A proline stands out on the target, a chorismate mutase from Candidatus Roizmanbacteria, at the point where a short loop runs into a helix. Around it lies a mostly helical surface of nonpolar side chains mixed with lysines and other polar groups.

The target sequence is MNQLTSYREEIDNIDRRLIQLLAKRFQIVKKVGVLKKQLGFPPLDKKRWKQVVADRLIIGNQVSLPAKFIMAIYDLIHKLALQIEKQP

The starting design, a minibinder of 69 residues, is MSLSREEVKEMLKEAKEIIKELKEKEIFSDWGKLYDLAEKLEKDADDDEKFENAEEYAVSILEVVKSPQ

Co-folded model of the target and the binder:
């Protein structure tokens, strides 16, 4: 019972860090969106996004994460990033 | 039904050909690393213990490299 509680606390702490890192990522995405508007660039860069997902598949394999999970997570991240970049 | 070993290997061979084209056209250091991963996964496809991972990664790698630029 104490060991189960300890593992749950470890997971809770990791999840808190994960949420904070995602928030920081999207703060940077917002800055990228502002810069793209100033330079007249469109939000979507398909070439860059392909490279991002390719890199994350390499990392995911190294740490034994399923490829489908990497694809699904980065699909959700991409959708939110595009929404943020499109904001006036 | 899951893909056969031969189907997984063919997917990885196709992915490797596309990666070679990408590597020639783009300055992105990870195309070479992705190629090496695909090559390793081809060998893994013959290993019963590693086949599920090889199949899953083959599908995703091919999807990524085939996506439009």
């Amino acid at each position: 019972m104490n060991q189960l509680t300890s593992y749950r606390e470890e997971i809770d702490n990791i999840d808190r860090r994960l949420i904070q890192l995602l928030a920081k990522r999207f703060q940077i995405v917002k800055k990228v969106g502002v810069l793209k508007k100033q330079l007249g660039f469109p939000p979507l860069d398909k070439k860059r996004w392909k490279q991002v997902v390719a890199d994350r598949l390499i990392i995911g394999n190294q740490v034994s994460l399923p490829a489908k999970f990497i694809m699904a997570i980065y699909d959700l991240i991409h959708k939110l990033a595009l929404q943020i970049e499109k904001q006036p | 039904m899951s893909l056969s070993r031969e189907e997984v290997k063919e997917m990885l061979k196709e992915a490797k050909e596309i990666i070679k084209e990408l590597k020639e056209k783009e300055i992105f250091s990870d195309w070479g690393k992705l190629y090496d991963l695909a090559e390793k996964l081809e060998k893994d496809a013959d290993d019963d213990e590693k086949f599920e991972n090889a199949e899953e990664y083959a599908v995703s790698i091919l999807e990524v490299v085939k996506s439009p630029q």

Nothing here is measured: every structure and every effect on binding comes from computed models of the complex. Each mutant is built on the best design so far, the incumbent, and compared with it.

## Positions 56 and 60

What happens when E56->K and S60->T are made together in the binder's third helix? Predicted affinity decreases. In the incumbent, E56 lies against target P66, A67 and K68 and hydrogen-bonds to the A67 backbone, while S60 touches target L57 and M71. The mutant has no reliable placement. A lysine facing target K68 is a plausible cause, but the branched threonine could also contribute.

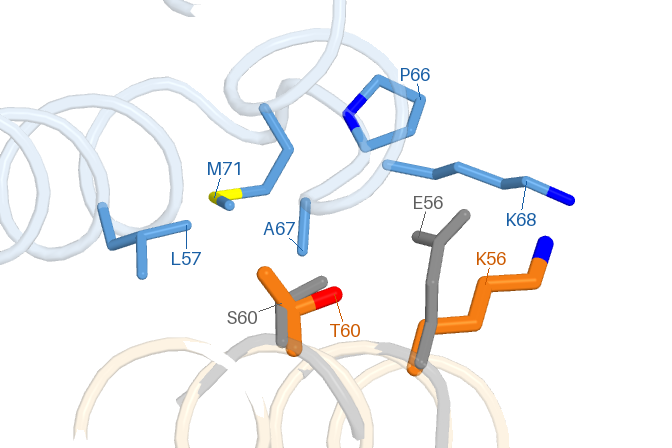
S60->T and E56->K beside target L57, P66, A67, K68 and M71, with old side chains gray, new ones orange and target residues blue. Here and below, any dashes link polar atoms that lie close in one sampled model; the description keeps to bonds found in a majority of the models.

## Positions 31 and 57

How does the binder fare with W31->Y in its second helix and Y57->D in its third? It is inferior by the score, and its position on the target becomes uncertain. Binder W31 rests on target K50 and A54. Binder Y57 covers target L57, N61, P66 and A67 and hydrogen-bonds to the backbone of N61 and L65. Both replacements offer less nonpolar surface, so either may be responsible.

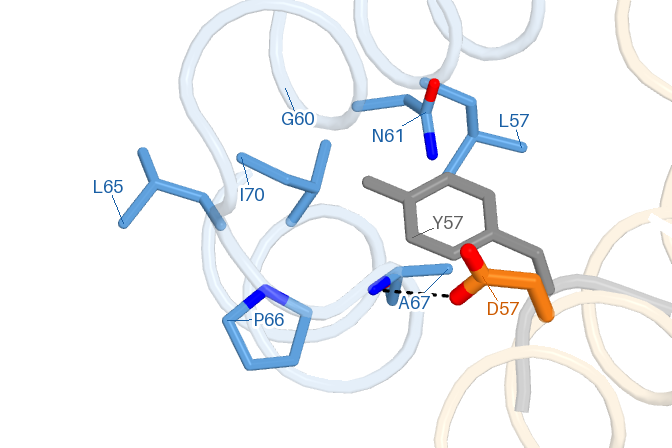
Y57->D with target L57, G60, N61, L65, P66, A67 and I70.

## Position 61

Does I61->A, in the third helix, make a difference? It is predicted to destabilize the complex. Binder I61 only grazes target L57, so its contacts hardly explain why the mutant cannot be placed reliably. The isoleucine may help support the binder's own fold.

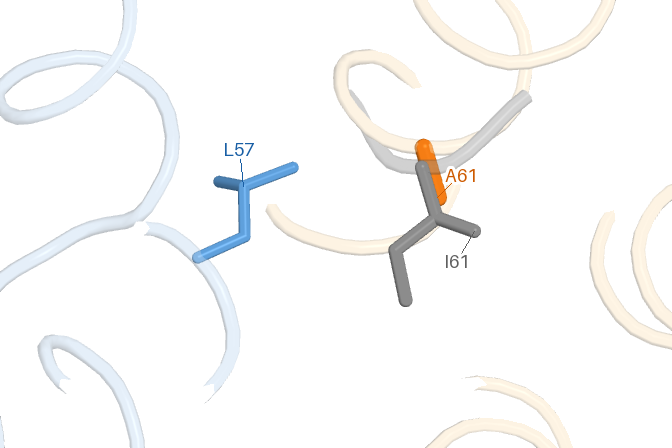
I61->A next to target L57.

## Position 69

What does Q69->M do at the binder's C-terminus? Predicted affinity is essentially unchanged, and the incumbent stays. The glutamine brushes target K46 and K50, and methionine merely brushes these and K47. A nonpolar side chain seems to find little to hold here.

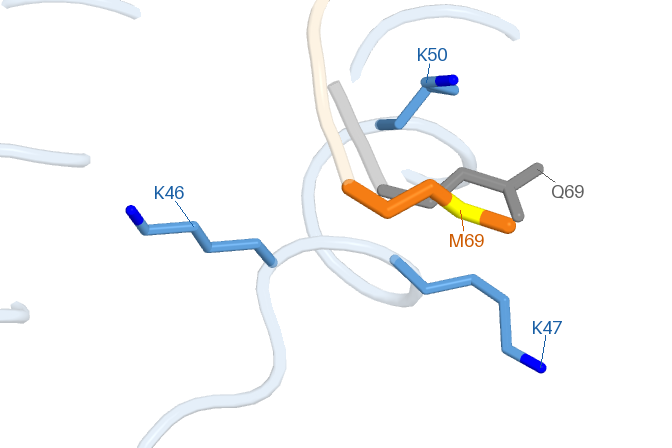
Q69->M near target K46, K47 and K50.

## Position 34

How does L34->Y, in the second helix, compare? This mutant is inferior by the score. Binder L34 makes a simple aliphatic contact with target I58, whereas the tyrosine version yields no trustworthy arrangement. The longer, rigid ring may not fit the same space.

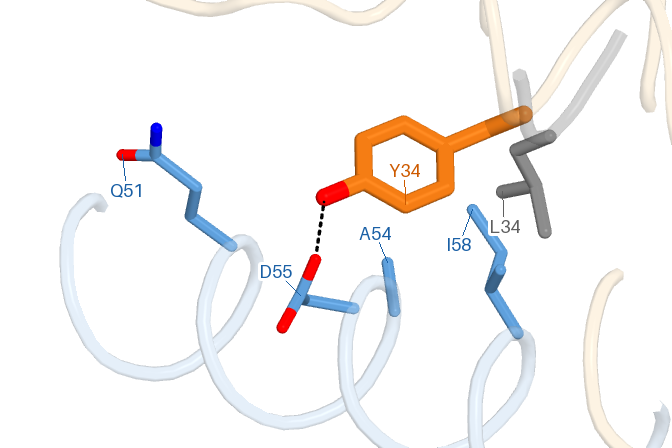
L34->Y with target Q51, A54, D55 and I58.

## Positions 31 and 33

What if the second helix takes both W31->S and K33->W? Predicted affinity falls, and the binding geometry is left in doubt. Serine cannot cover target K50 and A54 as binder W31 does, and the new tryptophan replaces a lysine that scarcely reaches target I58. The ring may be needed where it was, although the changes are not tested separately.

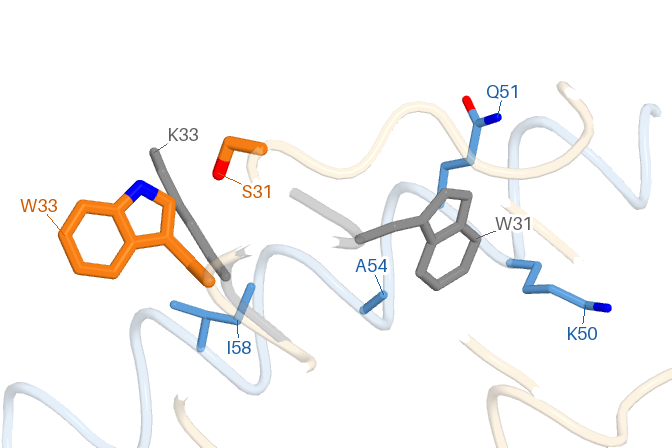
W31->S and K33->W, laid onto the earlier design's pose, with target K50, Q51, A54 and I58.

## Position 57

What is the effect of Y57->I alone? The change is predicted to destabilize the complex, and no dependable binding mode emerges. Isoleucine is hydrophobic, but it lacks both the tyrosine's hydroxyl and the flat ring that spreads over target L57, N61, P66 and A67. Nonpolar character by itself appears insufficient.

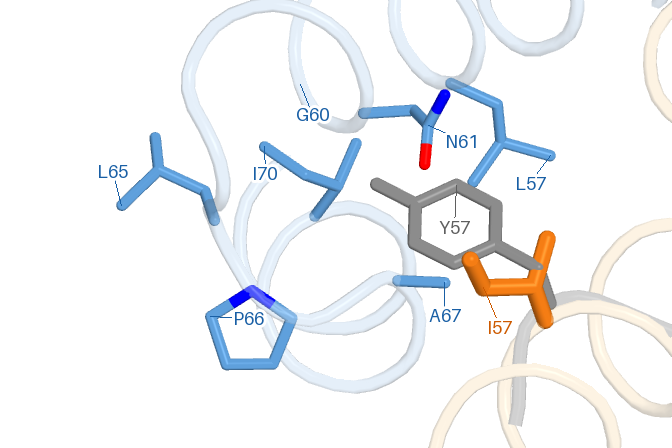
Y57->I among target L57, G60, N61, L65, P66, A67 and I70.

## Position 69 again

How does the C-terminus respond to Q69->N? Predicted affinity increases, and this mutant becomes the incumbent. Where glutamine made only glancing contacts, binder N69 settles against target K47 and hydrogen-bonds to K50. Being one carbon shorter probably positions the amide better, and methionine has no such group to offer.

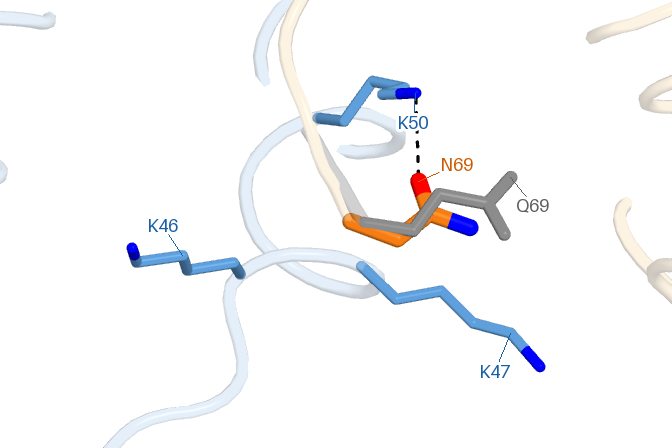
Q69->N near target K46, K47 and K50.

## Position 26

What follows from E26->Q, in the loop before the second helix? The mutant is far inferior by the score and cannot be positioned with confidence. Binder E26 lies along target K47 and hydrogen-bonds to Q51. Glutamine keeps the shape but drops the negative charge, which suggests that attraction to the lysine matters.

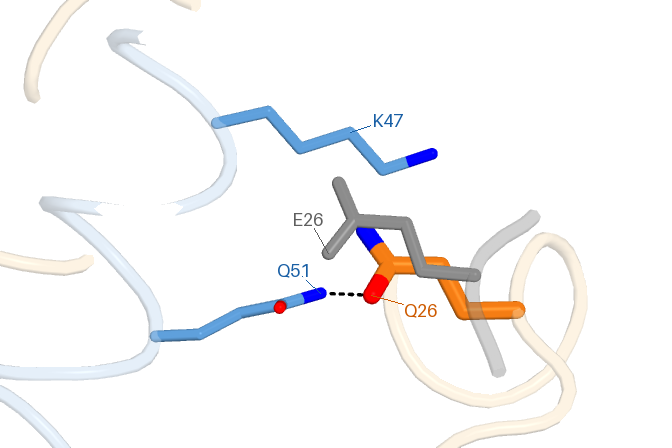
E26->Q beside target K47 and Q51.

## Positions 57 and 69

Where do Y57->H and N69->K leave the design? Predicted affinity drops sharply, with no reliable picture of the interface. Histidine is smaller and more polar than the tyrosine covering target L57 and P66. Lysine replaces the amide bonded to target K50 and brings positive charge toward a group of lysines. Either could account for the loss.

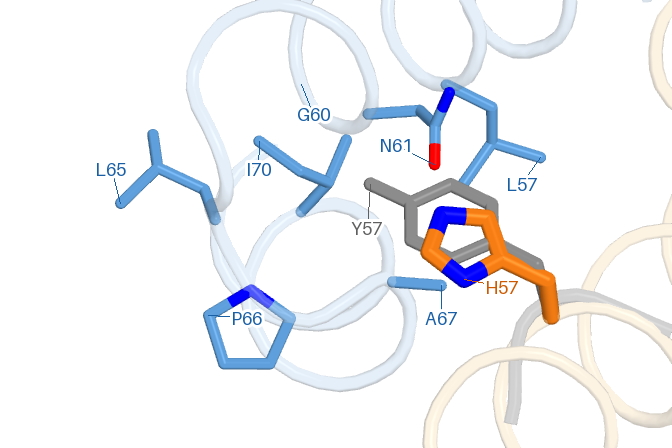
Y57->H among target L57, G60, N61, L65, P66, A67 and I70.

## Positions 34 and 56

What comes of pairing L34->I with E56->V? The pair is predicted to destabilize the complex greatly, leaving the binder's placement unresolved. Valine has no polar group to replace binder E56's bond to the backbone of target A67, and isoleucine reshapes the contact with target I58. Both also branch close to the backbone, which suits helices less well. Their separate effects are unknown.

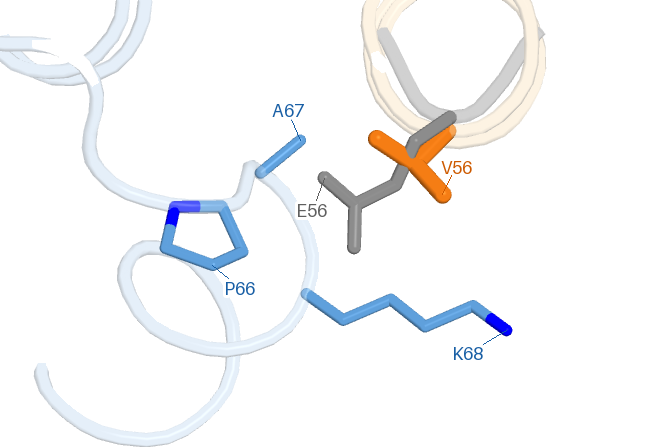
E56->V beside target P66, A67 and K68.

## Positions 28, 30 and 63

How do F28->H in the loop, D30->R in the second helix and E63->D in the third work together? By the score, the result is much inferior. In the incumbent, F28 touches target Q51, D30 touches target D55 and I58, and E63 touches target M71. Arginine might seem a natural partner for D55, but with several changes and no credible model of the contacts, none can be judged alone.

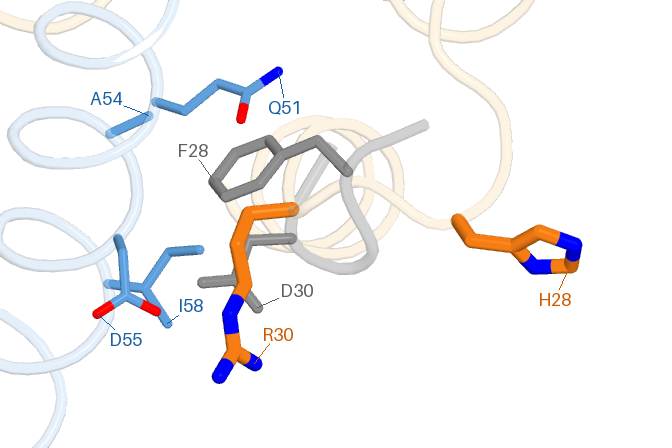
D30->R and F28->H with target Q51, A54, D55 and I58.

## Position 60

What does S60->R bring to the third helix? Predicted affinity decreases. The serine sits against target L57 and M71. Arginine keeps M71 but trades L57 for A67 and K68, bringing like charges together, and binder V64 loses its contact with target V53. Repulsion and bulk probably both count against it.

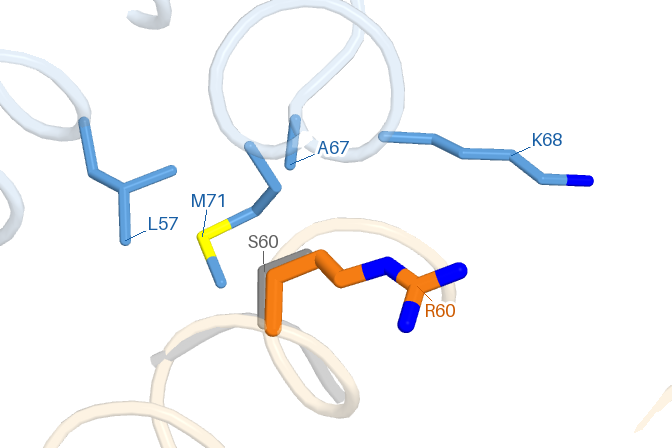
S60->R with target L57, A67, K68 and M71.

## Position 30

How does D30->S perform on its own? It is superior by the score and is carried forward. The aspartate touches target I58 but also presses against target D55, another negative charge. Serine gives up I58 and hydrogen-bonds to D55, so a likely repulsion gives way to a compatible polar contact.

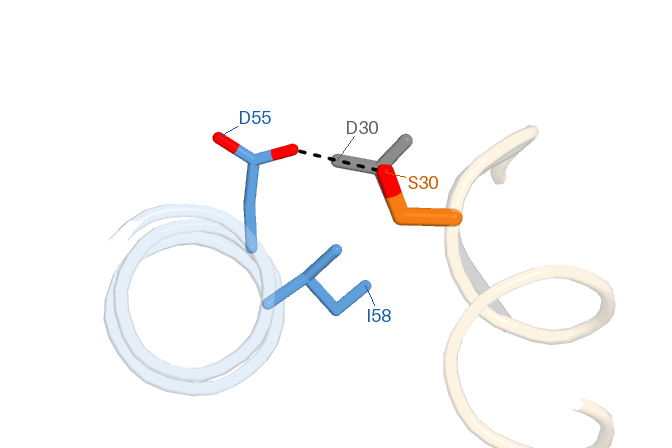
D30->S beside target D55 and I58.

## Positions 56 and 67

What happens with E56->D and, in the binder's tail, S67->E? Together they are predicted to stabilize the complex, and both enter the incumbent. Binder D56 gives up packing on target P66 and K68 but hydrogen-bonds to the backbone of K68 as well as A67. A short carboxylate suits the exposed backbone amides at the start of a helix.

Binder E67 keeps the serine's backbone bond to target K50 and adds negative charge near that lysine, so either change may help. Elsewhere, binder S60 gains contact with target A67, while binder W31 loses target K50.

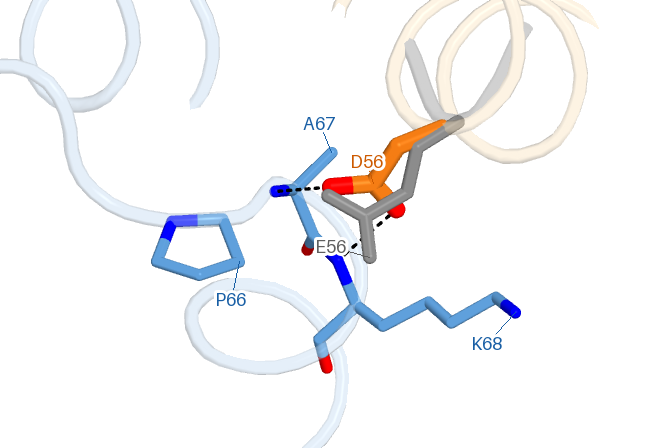
E56->D beside target P66, A67 and K68.

## Position 28

What does the larger ring of F28->W do? Predicted affinity declines. Phenylalanine rests on target Q51, and tryptophan extends to A54 and D55 as well. However, binder S30 loses its hydrogen bond and packing with target D55, and binder V64 comes away from target L57. The added bulk appears to disturb more than it contributes.

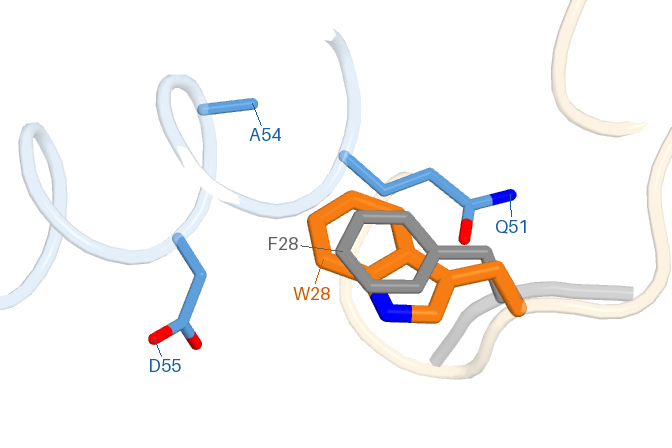
F28->W with target Q51, A54 and D55.

## Position 26 again

How does E26->Q fare in the present incumbent? It is predicted to destabilize the complex severely. This time the contacts can be read: glutamine still lies on target K47 and bonds to Q51, although binder N69 slips off K47. So small a rearrangement scarcely explains the loss, which again points to the missing charge.

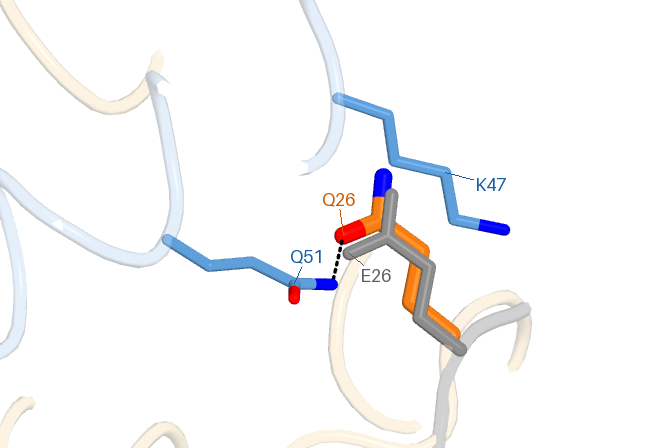
E26->Q beside target K47 and Q51.

## Positions 27 and 68

What about I27->T and P68->E, both in binder loops? The mutant is about level by the score, and neither change is kept. Position 27 has no lasting target contact either way, and position 68 goes from skimming target K46 and K50 to skimming only K46. Binder W31 regains target K50, while binder S30 and S60 lose packing on target D55 and A67, respectively. These shifts may offset each other.

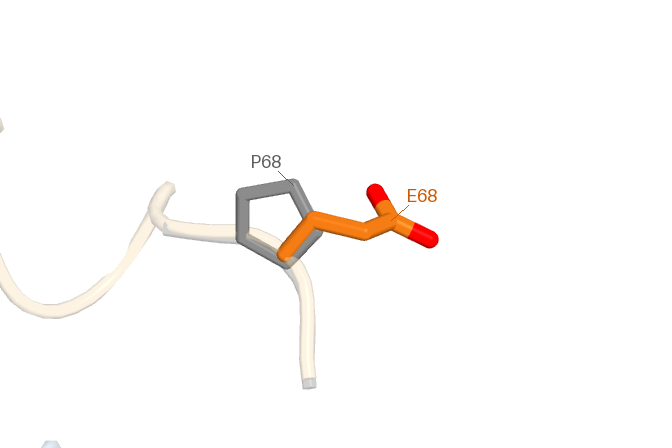
P68->E, with no target residue near enough to be drawn.

## Positions 11, 30 and 57

What is the combined effect of M11->I in the first helix, S30->G and Y57->F? Predicted affinity rises, and the mutant takes over as incumbent. Binder F57 loses the tyrosine's hydrogen bonds but still covers target L57, N61, P66 and A67, suggesting that the ring matters more than the hydroxyl.

Binder G30 surrenders the bond to target D55 and only grazes I58, while binder W31 gains packing on target K50 and Q51. Position 11 makes no persistent target contact with either side chain. No single change can be given the credit.

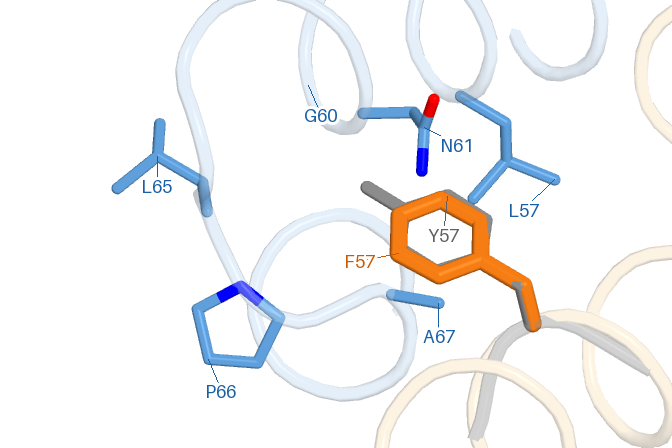
Y57->F among target L57, G60, N61, L65, P66 and A67.

## What this target wants from a binder

The best design carries M11->I, D30->G, E56->D, Y57->F, S67->E and Q69->N. It is far superior to the start by the score, and its interface is predicted with confidence.

Its sequence is MSLSREEVKEILKEAKEIIKELKEKEIFSGWGKLYDLAEKLEKDADDDEKFENAEDFAVSILEVVKEPN

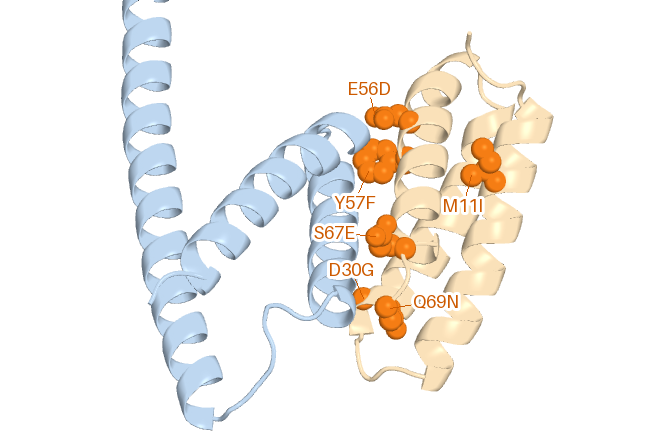
The whole final complex, with the target pale blue, the binder pale orange and side chains that differ from the start as orange spheres.

The predictions favor a nonpolar center, with a six-membered aromatic ring at binder position 57 over target L57 and P66. The best design also keeps W31 on target K50, Q51 and A54, F28 on Q51, L34 on I58, and V64 on V53, A54, L57 and M71. Binder L37 meets target N61, and the small S60 and E63 meet target M71.

At the edges, they favor glutamate at binder position 26 beside target K47 and asparagine at 69 to bond with target K50. Position 30 does well with a small, uncharged residue near target D55. Aspartate at 56, facing the backbone of target A67 and K68, and glutamate at 67 are supported only as a pair.

The predictions argue against neutralizing binder E26, trimming I61 to alanine or replacing the ring at 57 with isoleucine. They also disfavor bulkier side chains at binder positions 28, 34 and 60, and like charges placed next to target D55 or K68.